# Swapping side chains on a minibinder for a DUF192 protein

The target is a DUF192 domain-containing protein, or possibly one domain of it: MIYVKPDRRLTPLLCAALCAATMSLATSGAAAQGVPQNLPTVKLSAGMHQIQAMVAATPSQRQTGLMYRKDMAQHEGMLFIFEQPTQQCFWMRNTLLPLSIAFIADDGTVVNTDEMKPQTDESHCSAKPVRFVLEMNQGWFDKKGVKPGAKIAGAPFNTR

The starting minibinder: PWFIDLDIDFDSFTKEQLERMLAELEESLAELIERLKNGDPGAEEMIRDTQQQIEKVIEQLAKF

Predicted structure:
Amino acid sequence: MIYVKPDRRLTPLLCAALCAATMSLATSGAAAQGVPQNLPTVKLSAGMHQIQAMVAATPSQRQTGLMYRKDMAQHEGMLFIFEQPTQQCFWMRNTLLPLSIAFIADDGTVVNTDEMKPQTDESHCSAKPVRFVLEMNQGWFDKKGVKPGAKIAGAPFNTR
Amino acid sequence: PWFIDLDIDFDSFTKEQLERMLAELEESLAELIERLKNGDPGAEEMIRDTQQQIEKVIEQLAKF
């Protein structure tokens, strides 16, 4: 079933036809494989350590994240950018790489981090409202000494 | 990736924040539909997840 945004005075027949036409058929056990997304990158740093992060700035880019990706270099990651600070929650649905996550304040200060198990749906949420979230290969933050209170630097944070 | 956790405490969200979340989910849904049309079969599950999240946010907005 596909959700159609209610706008205008749609006729009941048109609305009903869309709902009926989009009624999902049960797929007979073939799991559809998604396609990993490739997005423009930015350079970030944590102390001496360089990061090349793809930027997920639209709602669908943020919901796709690193899904389906089978490999990622240790210095590579994904920066999620939101327009409004809220509690942000992340999961590992369809996500094959083991990942670590950092929730980051506007000034680049790490609020909290977490470790996330591949292909799990448990929630990993920011401890405070944030607009920035960084995913790296699992263990990256620990290995590089990046803990709550540490600074991530780069253009999105207006850091100098 | 990002999602709306159906079990979080929505009481900490303002009406305005929930309205913005709904608008973002609706924008994502439209983009996912286009991706499905363009041959990304993984979009189908994401569409269903997004619809479920939209329904939850609408439910929360009804409290206002």
């Amino acid at each position: 079933m596909i959700y159609v945004k209610p706008d205008r005075r749609l006729t009941p027949l048109l609305c009903a036809a869309l709902c009926a036409a989009t009624m999902s058929l049960a797929t007979s056990g073939a799991a559809a494989q998604g396609v990993p997304q490739n997005l423009p990158t930015v350079k970030l740093s944590a102390g001496m350590h360089q990061i090349q992060a793809m930027v997920a700035a639209t709602p669908s880019q943020r919901q796709t994240g690193l899904m389906y990706r089978k490999d990622m270099a240790q210095h590579e990651g994904m920066l999620f950018i939101f327009e409004q600070p809220t509690q942000q929650c992340f999961w590992m649905r369809n996500t094959l790489l083991p990942l670590s996550i950092a929730f980051i304040a506007d000034d680049g200060t790490v609020v909290n981090t977490d470790e996330m198990k591949p292909q799990t749906d448990e929630s990993h949420c920011s401890a405070k409202p944030v607009r920035f979230v960084l995913e790296m290969n699992q263990g990256w933050f620990d290995k590089k000494g990046v803990k709550p209170g540490a600074k991530i630097a780069g253009a999105p944070f207006n850091t100098r | 990736p990002w999602f709306i956790d159906l079990d979080i405490d929505f009481d900490s969200f303002t009406k305005e924040q929930l309205e913005r979340m709904l608008a973002e989910l609706e924008e994502s849904l439209a983009e996912l539909i286009e991706r499905l049309k363009n041959g990304d079969p993984g979009a189908e599950e994401m569409i269903r997840d997004t619809q479920q999240q939209i329904e939850k946010v609408i439910e929360q907005l009804a409290k206002f």

Every structure and binding outcome here comes from prediction, not from measurement.

## 1. F3K/M46L

The binder's F3, in its N-terminal loop, rests against target C89, F90, W91 and S123. Its M46, in helix 2, meets target Q63, T64 and M67. With F3K/M46L, the binder is predicted to bind less readily than the starting design, which remains the incumbent.

Lysine hydrogen-bonds to target S123 and the D121 backbone but gives up packing with C89 and F90, while leucine reaches only target M67. Lost nonpolar contact may be the cost, though either swap could be responsible.

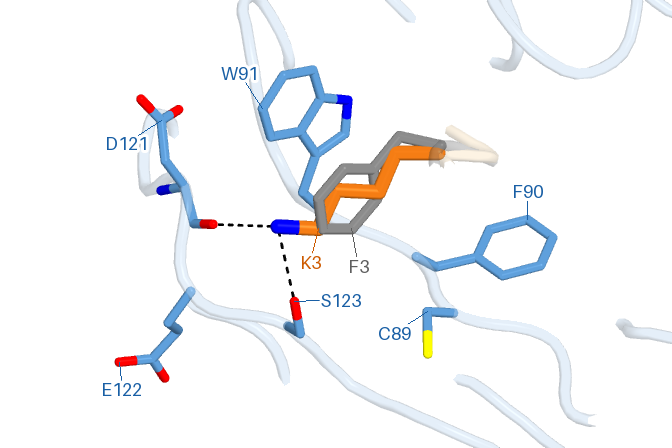
F3K near target C89, F90, W91 and S123, with the old side chain gray, the new one orange and target residues blue. Only one of the repeated predictions is pictured each time, with dashes for its possible hydrogen bonds; the description keeps to bonds found in a majority of the models.

## 2. W2Q

In the same loop, the binder's W2 lies against target R62, Q63, F82 and F90 and hydrogen-bonds to Q88. The binder bearing W2Q is expected to engage the target less tightly than the incumbent.

Glutamine keeps the backbone bond to target R62 but loses Q63 and Q88. A slim, polar side chain is probably a poorer partner for the target's phenylalanines than an aromatic ring.

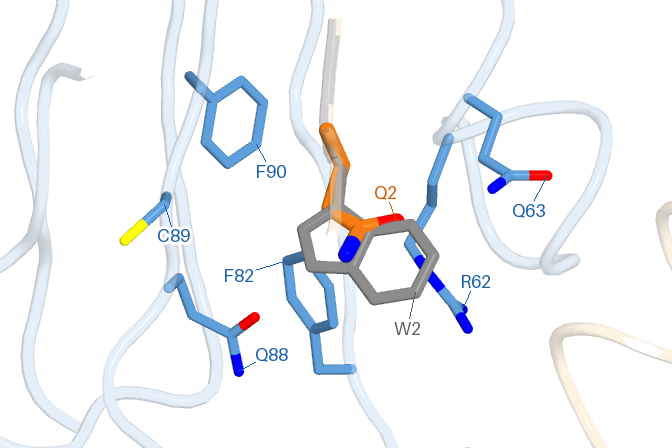
W2Q among target R62, Q63, F82, Q88 and F90.

## 3. W2Y/E45D/Q51K

This design swaps the binder's W2 again, along with two helix 2 residues: E45, which pairs with target R93 and N94, and Q51, which grazes target Y3. The computed outcome is positive for binding, making this the new incumbent.

Tyrosine loses target Q63 and Q88 just as glutamine did, but keeps a ring beside F82 and F90. D45 retains only the bond to target N94, K51 has no lasting contact, and the binder's G42 backbone gains a bond to target Y68. No single swap can take the credit.

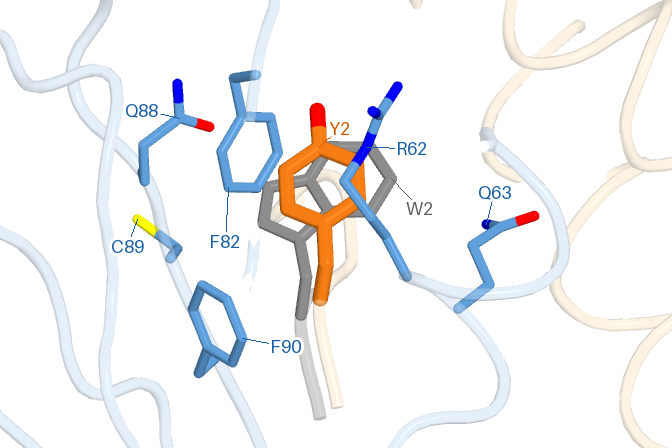
W2Y beside target R62, F82 and F90.

## 4. R20Y

The binder's R20, in helix 1, leans on target Q84. Against the incumbent, R20Y is predicted to make a poorer binder.

Tyrosine still meets target Q84, but the binder's Q17 loses that residue and its M46 loses target Q63. Arginine's positive charge may be useful near the target's E83.

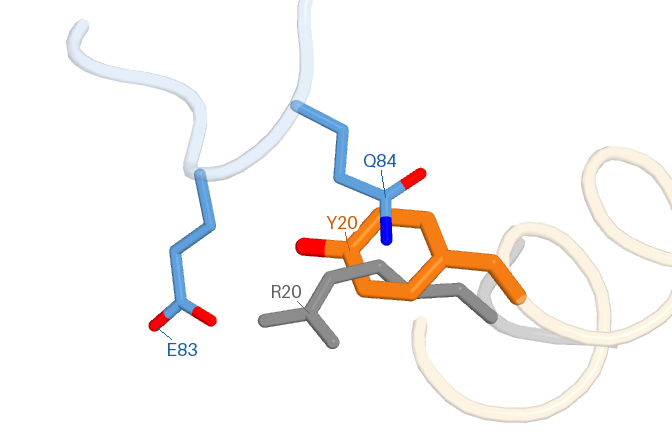
R20Y next to target E83 and Q84.

## 5. P1G

The binder's first residue nestles against target Q63, T64, M67 and W91, and pairs backbone to backbone with W91. My read on P1G, from the prediction: probably a large loss in affinity.

Glycine keeps the backbone bond and none of the packing. Proline's ring likely both fills this spot and stiffens the end of the chain, and glycine can do neither.

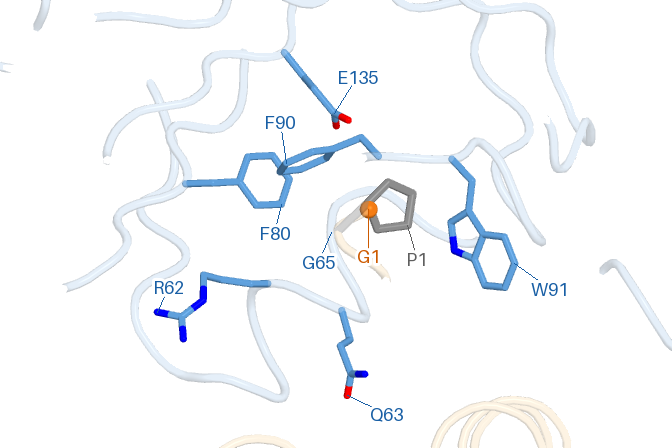
P1G near target Q63, F90 and W91.

## 6. D40E/I58N

The binder's D40, in the loop between the helices, brushes target G34 and V35. Its I58, in helix 2, makes no regular target contact. In the modelled complex, D40E/I58N binds less favorably than the incumbent.

Glutamate settles against target V35 and asparagine stays out of the interface, but contacts elsewhere with target Y68, Q84 and T86 fall away. Asparagine, a poor helix former, may unsettle the binder's fold, though the swaps are not separated.

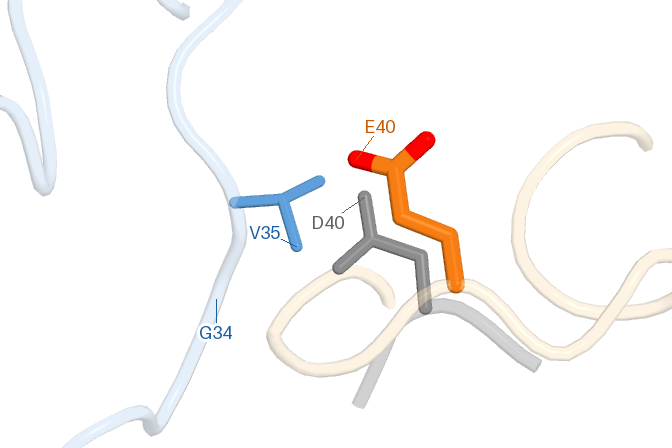
D40E beside target G34 and V35.

## 7. Y2Q/R35K/L61N

The binder's Y2 sits against target R62, F82 and F90, and R35, in helix 1, hydrogen-bonds to target T64. L61, in helix 2, lies outside the interface. With all three swapped, the binder is predicted to bind far less readily.

The binder shifts on the target. Q2 keeps tyrosine's partners, K35 only skims target T64, and N61 remains uninvolved. Losing the ring at position 2 plausibly contributes, as in design 2.

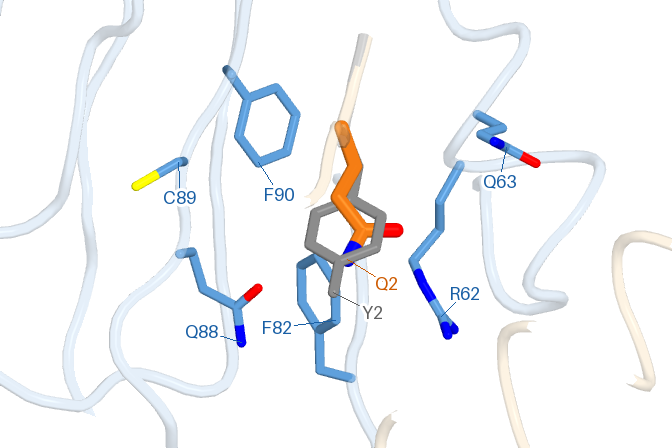
Y2Q among target R62, F82 and F90.

## 8. E27P

The binder's E27 rests on target P59 from within helix 1. The binder bearing E27P is expected to engage the target much less tightly than the incumbent.

Proline hardly reaches target P59, and distant contacts with target Q84, T86 and C89 also go. Lacking a backbone NH, proline probably distorts a helix that lines the interface.

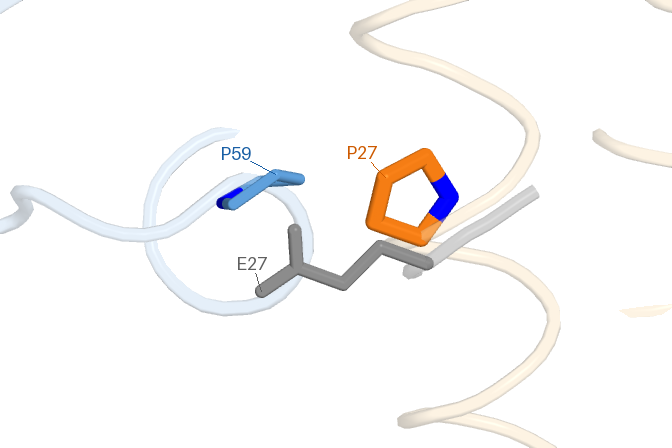
E27P next to target P59.

## 9. A62G

The binder's A62, near the end of helix 2, has no consistent target partner. Computed against the incumbent, A62G comes out about flat for binding and is not kept.

Glycine has no partner either, and the binder's Q17 slips off target Q84. A methyl group this peripheral apparently matters little.

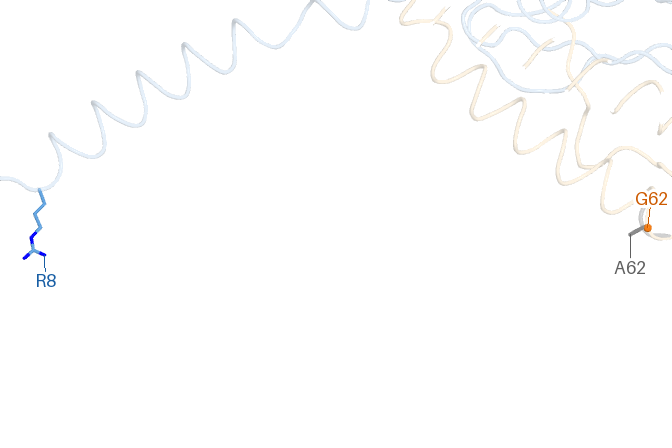
A62G shown with target R8.

## 10. I8M/P41L

The binder's I8, in the N-terminal loop, grazes target Q87 and C89, while its P41, in helix 2, grazes target Q33. Against the incumbent, I8M/P41L is predicted to make a better binder, and it takes over.

Both new side chains touch the same partners just as lightly. A like-charge approach between binder E24 and target E83 disappears, as does binder Q17's contact with target Q84. The contacts offer no clear explanation.

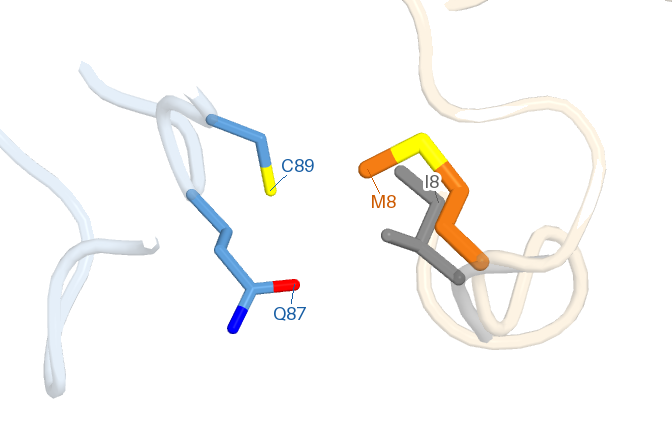
I8M near target Q87 and C89.

## 11. F3L/D5I

The binder's F3 lies across target C89, F90, W91 and S123, and nearby D5 hydrogen-bonds to that same S123. My read on the modelled F3L/D5I: probably a steep drop in affinity.

Leucine retains target F90, W91 and the backbone bond to C89, but no longer packs with C89 or S123. Isoleucine touches target S123 without being able to bond to it. Greasiness alone may not replace the flat ring, although the lost hydrogen bond could also matter.

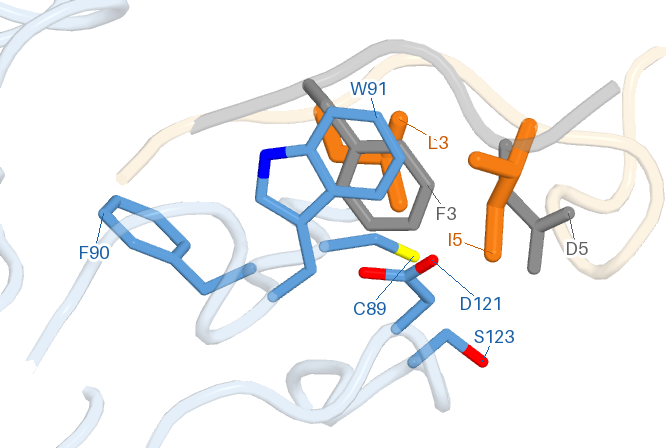
F3L/D5I beside target C89, F90, W91 and S123.

## 12. L32F

The binder's L32, in helix 1, only just reaches target Q63. In the modelled complex, L32F binds more favorably and becomes the incumbent.

Phenylalanine lies against target S60 and Q63, and the binder's S28 gains bonds to the backbone of target P59 and S60. The larger ring seems to fill space that leucine left open, outweighing lost bonds from binder E31 and D45.

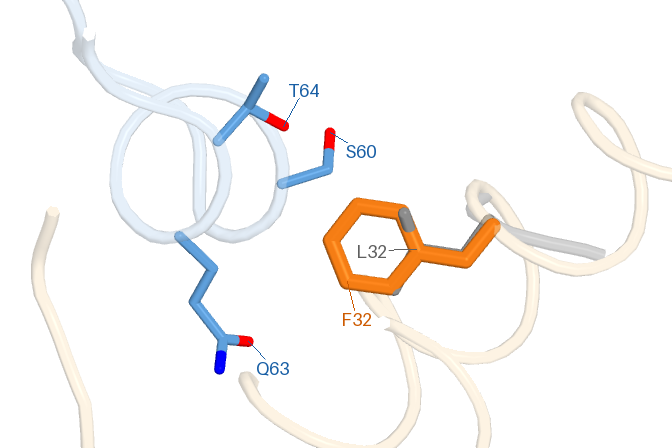
L32F beside target S60, Q63 and T64.

## 13. F3D/G42S

The binder's F3 spans target C89, F90, W91 and S123, while its G42, in helix 2, lightly contacts target Q33, G34 and Y68. With F3D/G42S, the binder is predicted to bind far less readily.

The prediction cannot place the binder reliably, so the new contacts are unknown. A short, charged aspartate is a likely mismatch for the target's aromatic patch, but serine may share the blame.

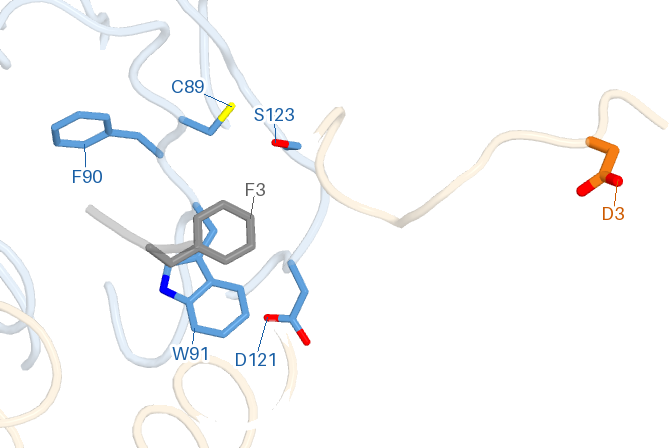
F3D near target C89, F90 and W91, with the variant laid onto the earlier design's pose.

## 14. S28Q/F32H

In helix 1, the binder's S28 hydrogen-bonds to target Q63 and the backbone of P59 and S60, while F32 covers target S60 and Q63. The binder bearing S28Q/F32H is expected to engage the target much less tightly than the incumbent.

Both newcomers bond to target Q63, but neither packs with S60. The backbone bonds vanish, and binder E27, E31 and R35 lose contacts too. Glutamine may be too bulky here, or histidine too polar.

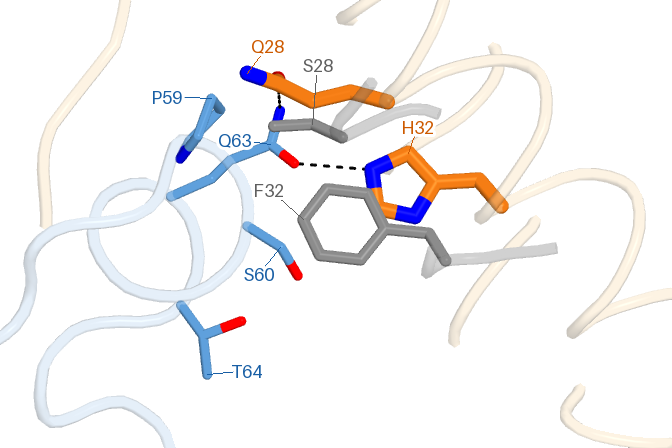
S28Q/F32H facing target P59, S60, Q63 and T64.

## 15. Y2E/F3R/D49E

The binder's Y2 and F3 meet the target's aromatic F82, F90 and W91. Its D49, in helix 2, touches target W91 and forms a salt bridge with R93. The computed outcome of swapping all three is strongly negative for binding.

E2 gains a salt bridge to target R62, and R3 bonds to target S123 and the D121 backbone. E49 keeps target R93 but loses W91. The new polar links apparently cannot make up for the missing rings.

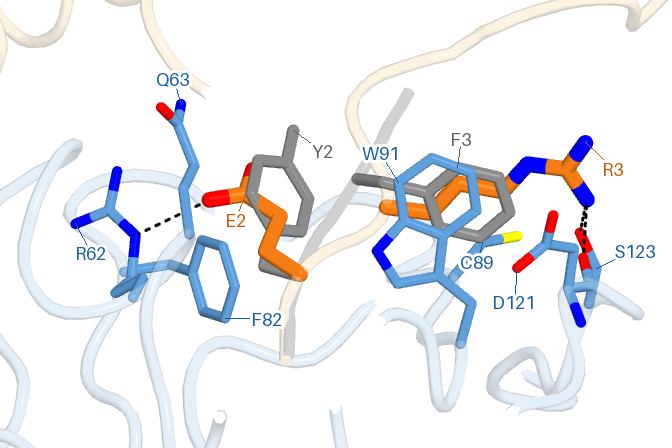
Y2E/F3R among target R62, F82, W91, D121 and S123.

## 16. S28A

The binder's S28 tucks against target P59 and S60, bonding to their backbone and to Q63. Against the incumbent, S28A is predicted to leave binding about unchanged, and it is not adopted.

Alanine keeps the packing without the hydrogen bonds. Together with design 14, this suggests that small size matters more here than the hydroxyl.

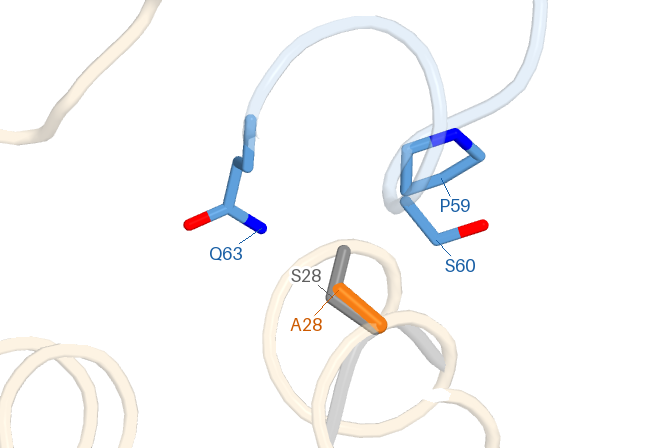
S28A beside target P59, S60 and Q63.

## 17. D45N

The binder's D45, in helix 2, now only brushes target N94. My read on the prediction for D45N: probably no real difference, so the incumbent stays.

Asparagine makes the same faint contact, and the binder's D49 adds packing with target R93. The charge at position 45 seems dispensable.

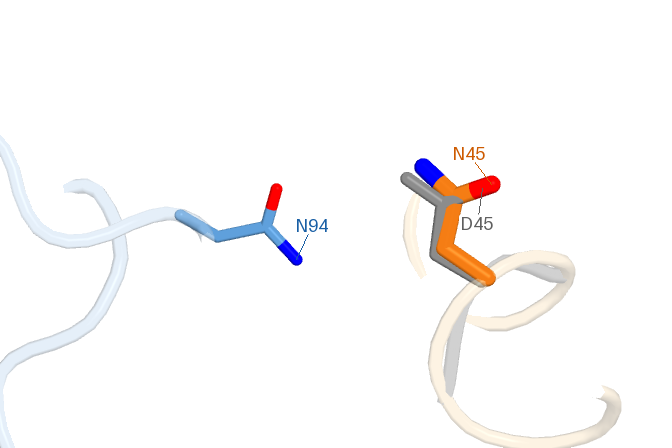
D45N next to target N94.

## What this target wants

The best design is design 12, which carries W2Y/I8M/L32F/P41L/E45D/Q51K. It is predicted to bind far better than the start, with a confidently modelled interface.

Its sequence: PYFIDLDMDFDSFTKEQLERMLAELEESLAEFIERLKNGDLGAEDMIRDTKQQIEKVIEQLAKF

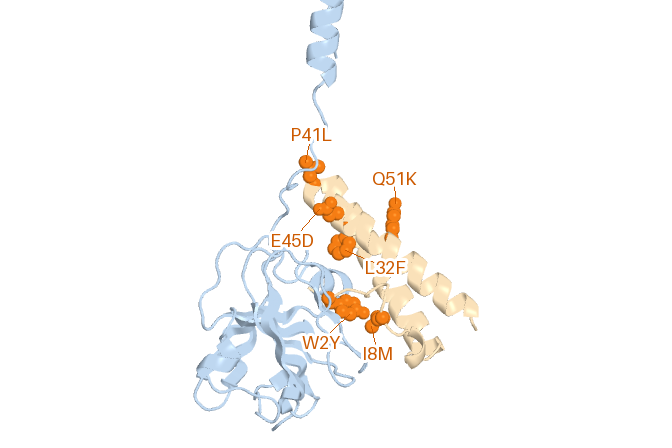
The final complex, with the target pale blue, the binder pale orange and side chains that differ from the start as orange spheres.

The predictions favor a binder anchored by its first three residues, whose backbone bonds to target W91, R62 and C89. They prefer proline at position 1, an aromatic ring at 2 against target F82 and F90, and phenylalanine at 3 against target F90 and W91. Every design that replaced F3 fared worse, though always with other swaps alongside.

Along helix 1, they favor arginine at 20, a small residue at 28 facing target P59 and S60, and phenylalanine at 32 over target S60 and Q63. The best design also keeps salt bridges from binder E24 to target R62 and from binder D49 to target R93, neither tested alone. Binder positions 45 and 62 tolerate modest changes.

The predictions argue against glycine at position 1, proline in the middle of helix 1, and trading the binder's aromatic rings for polar or charged side chains, even when those add hydrogen bonds.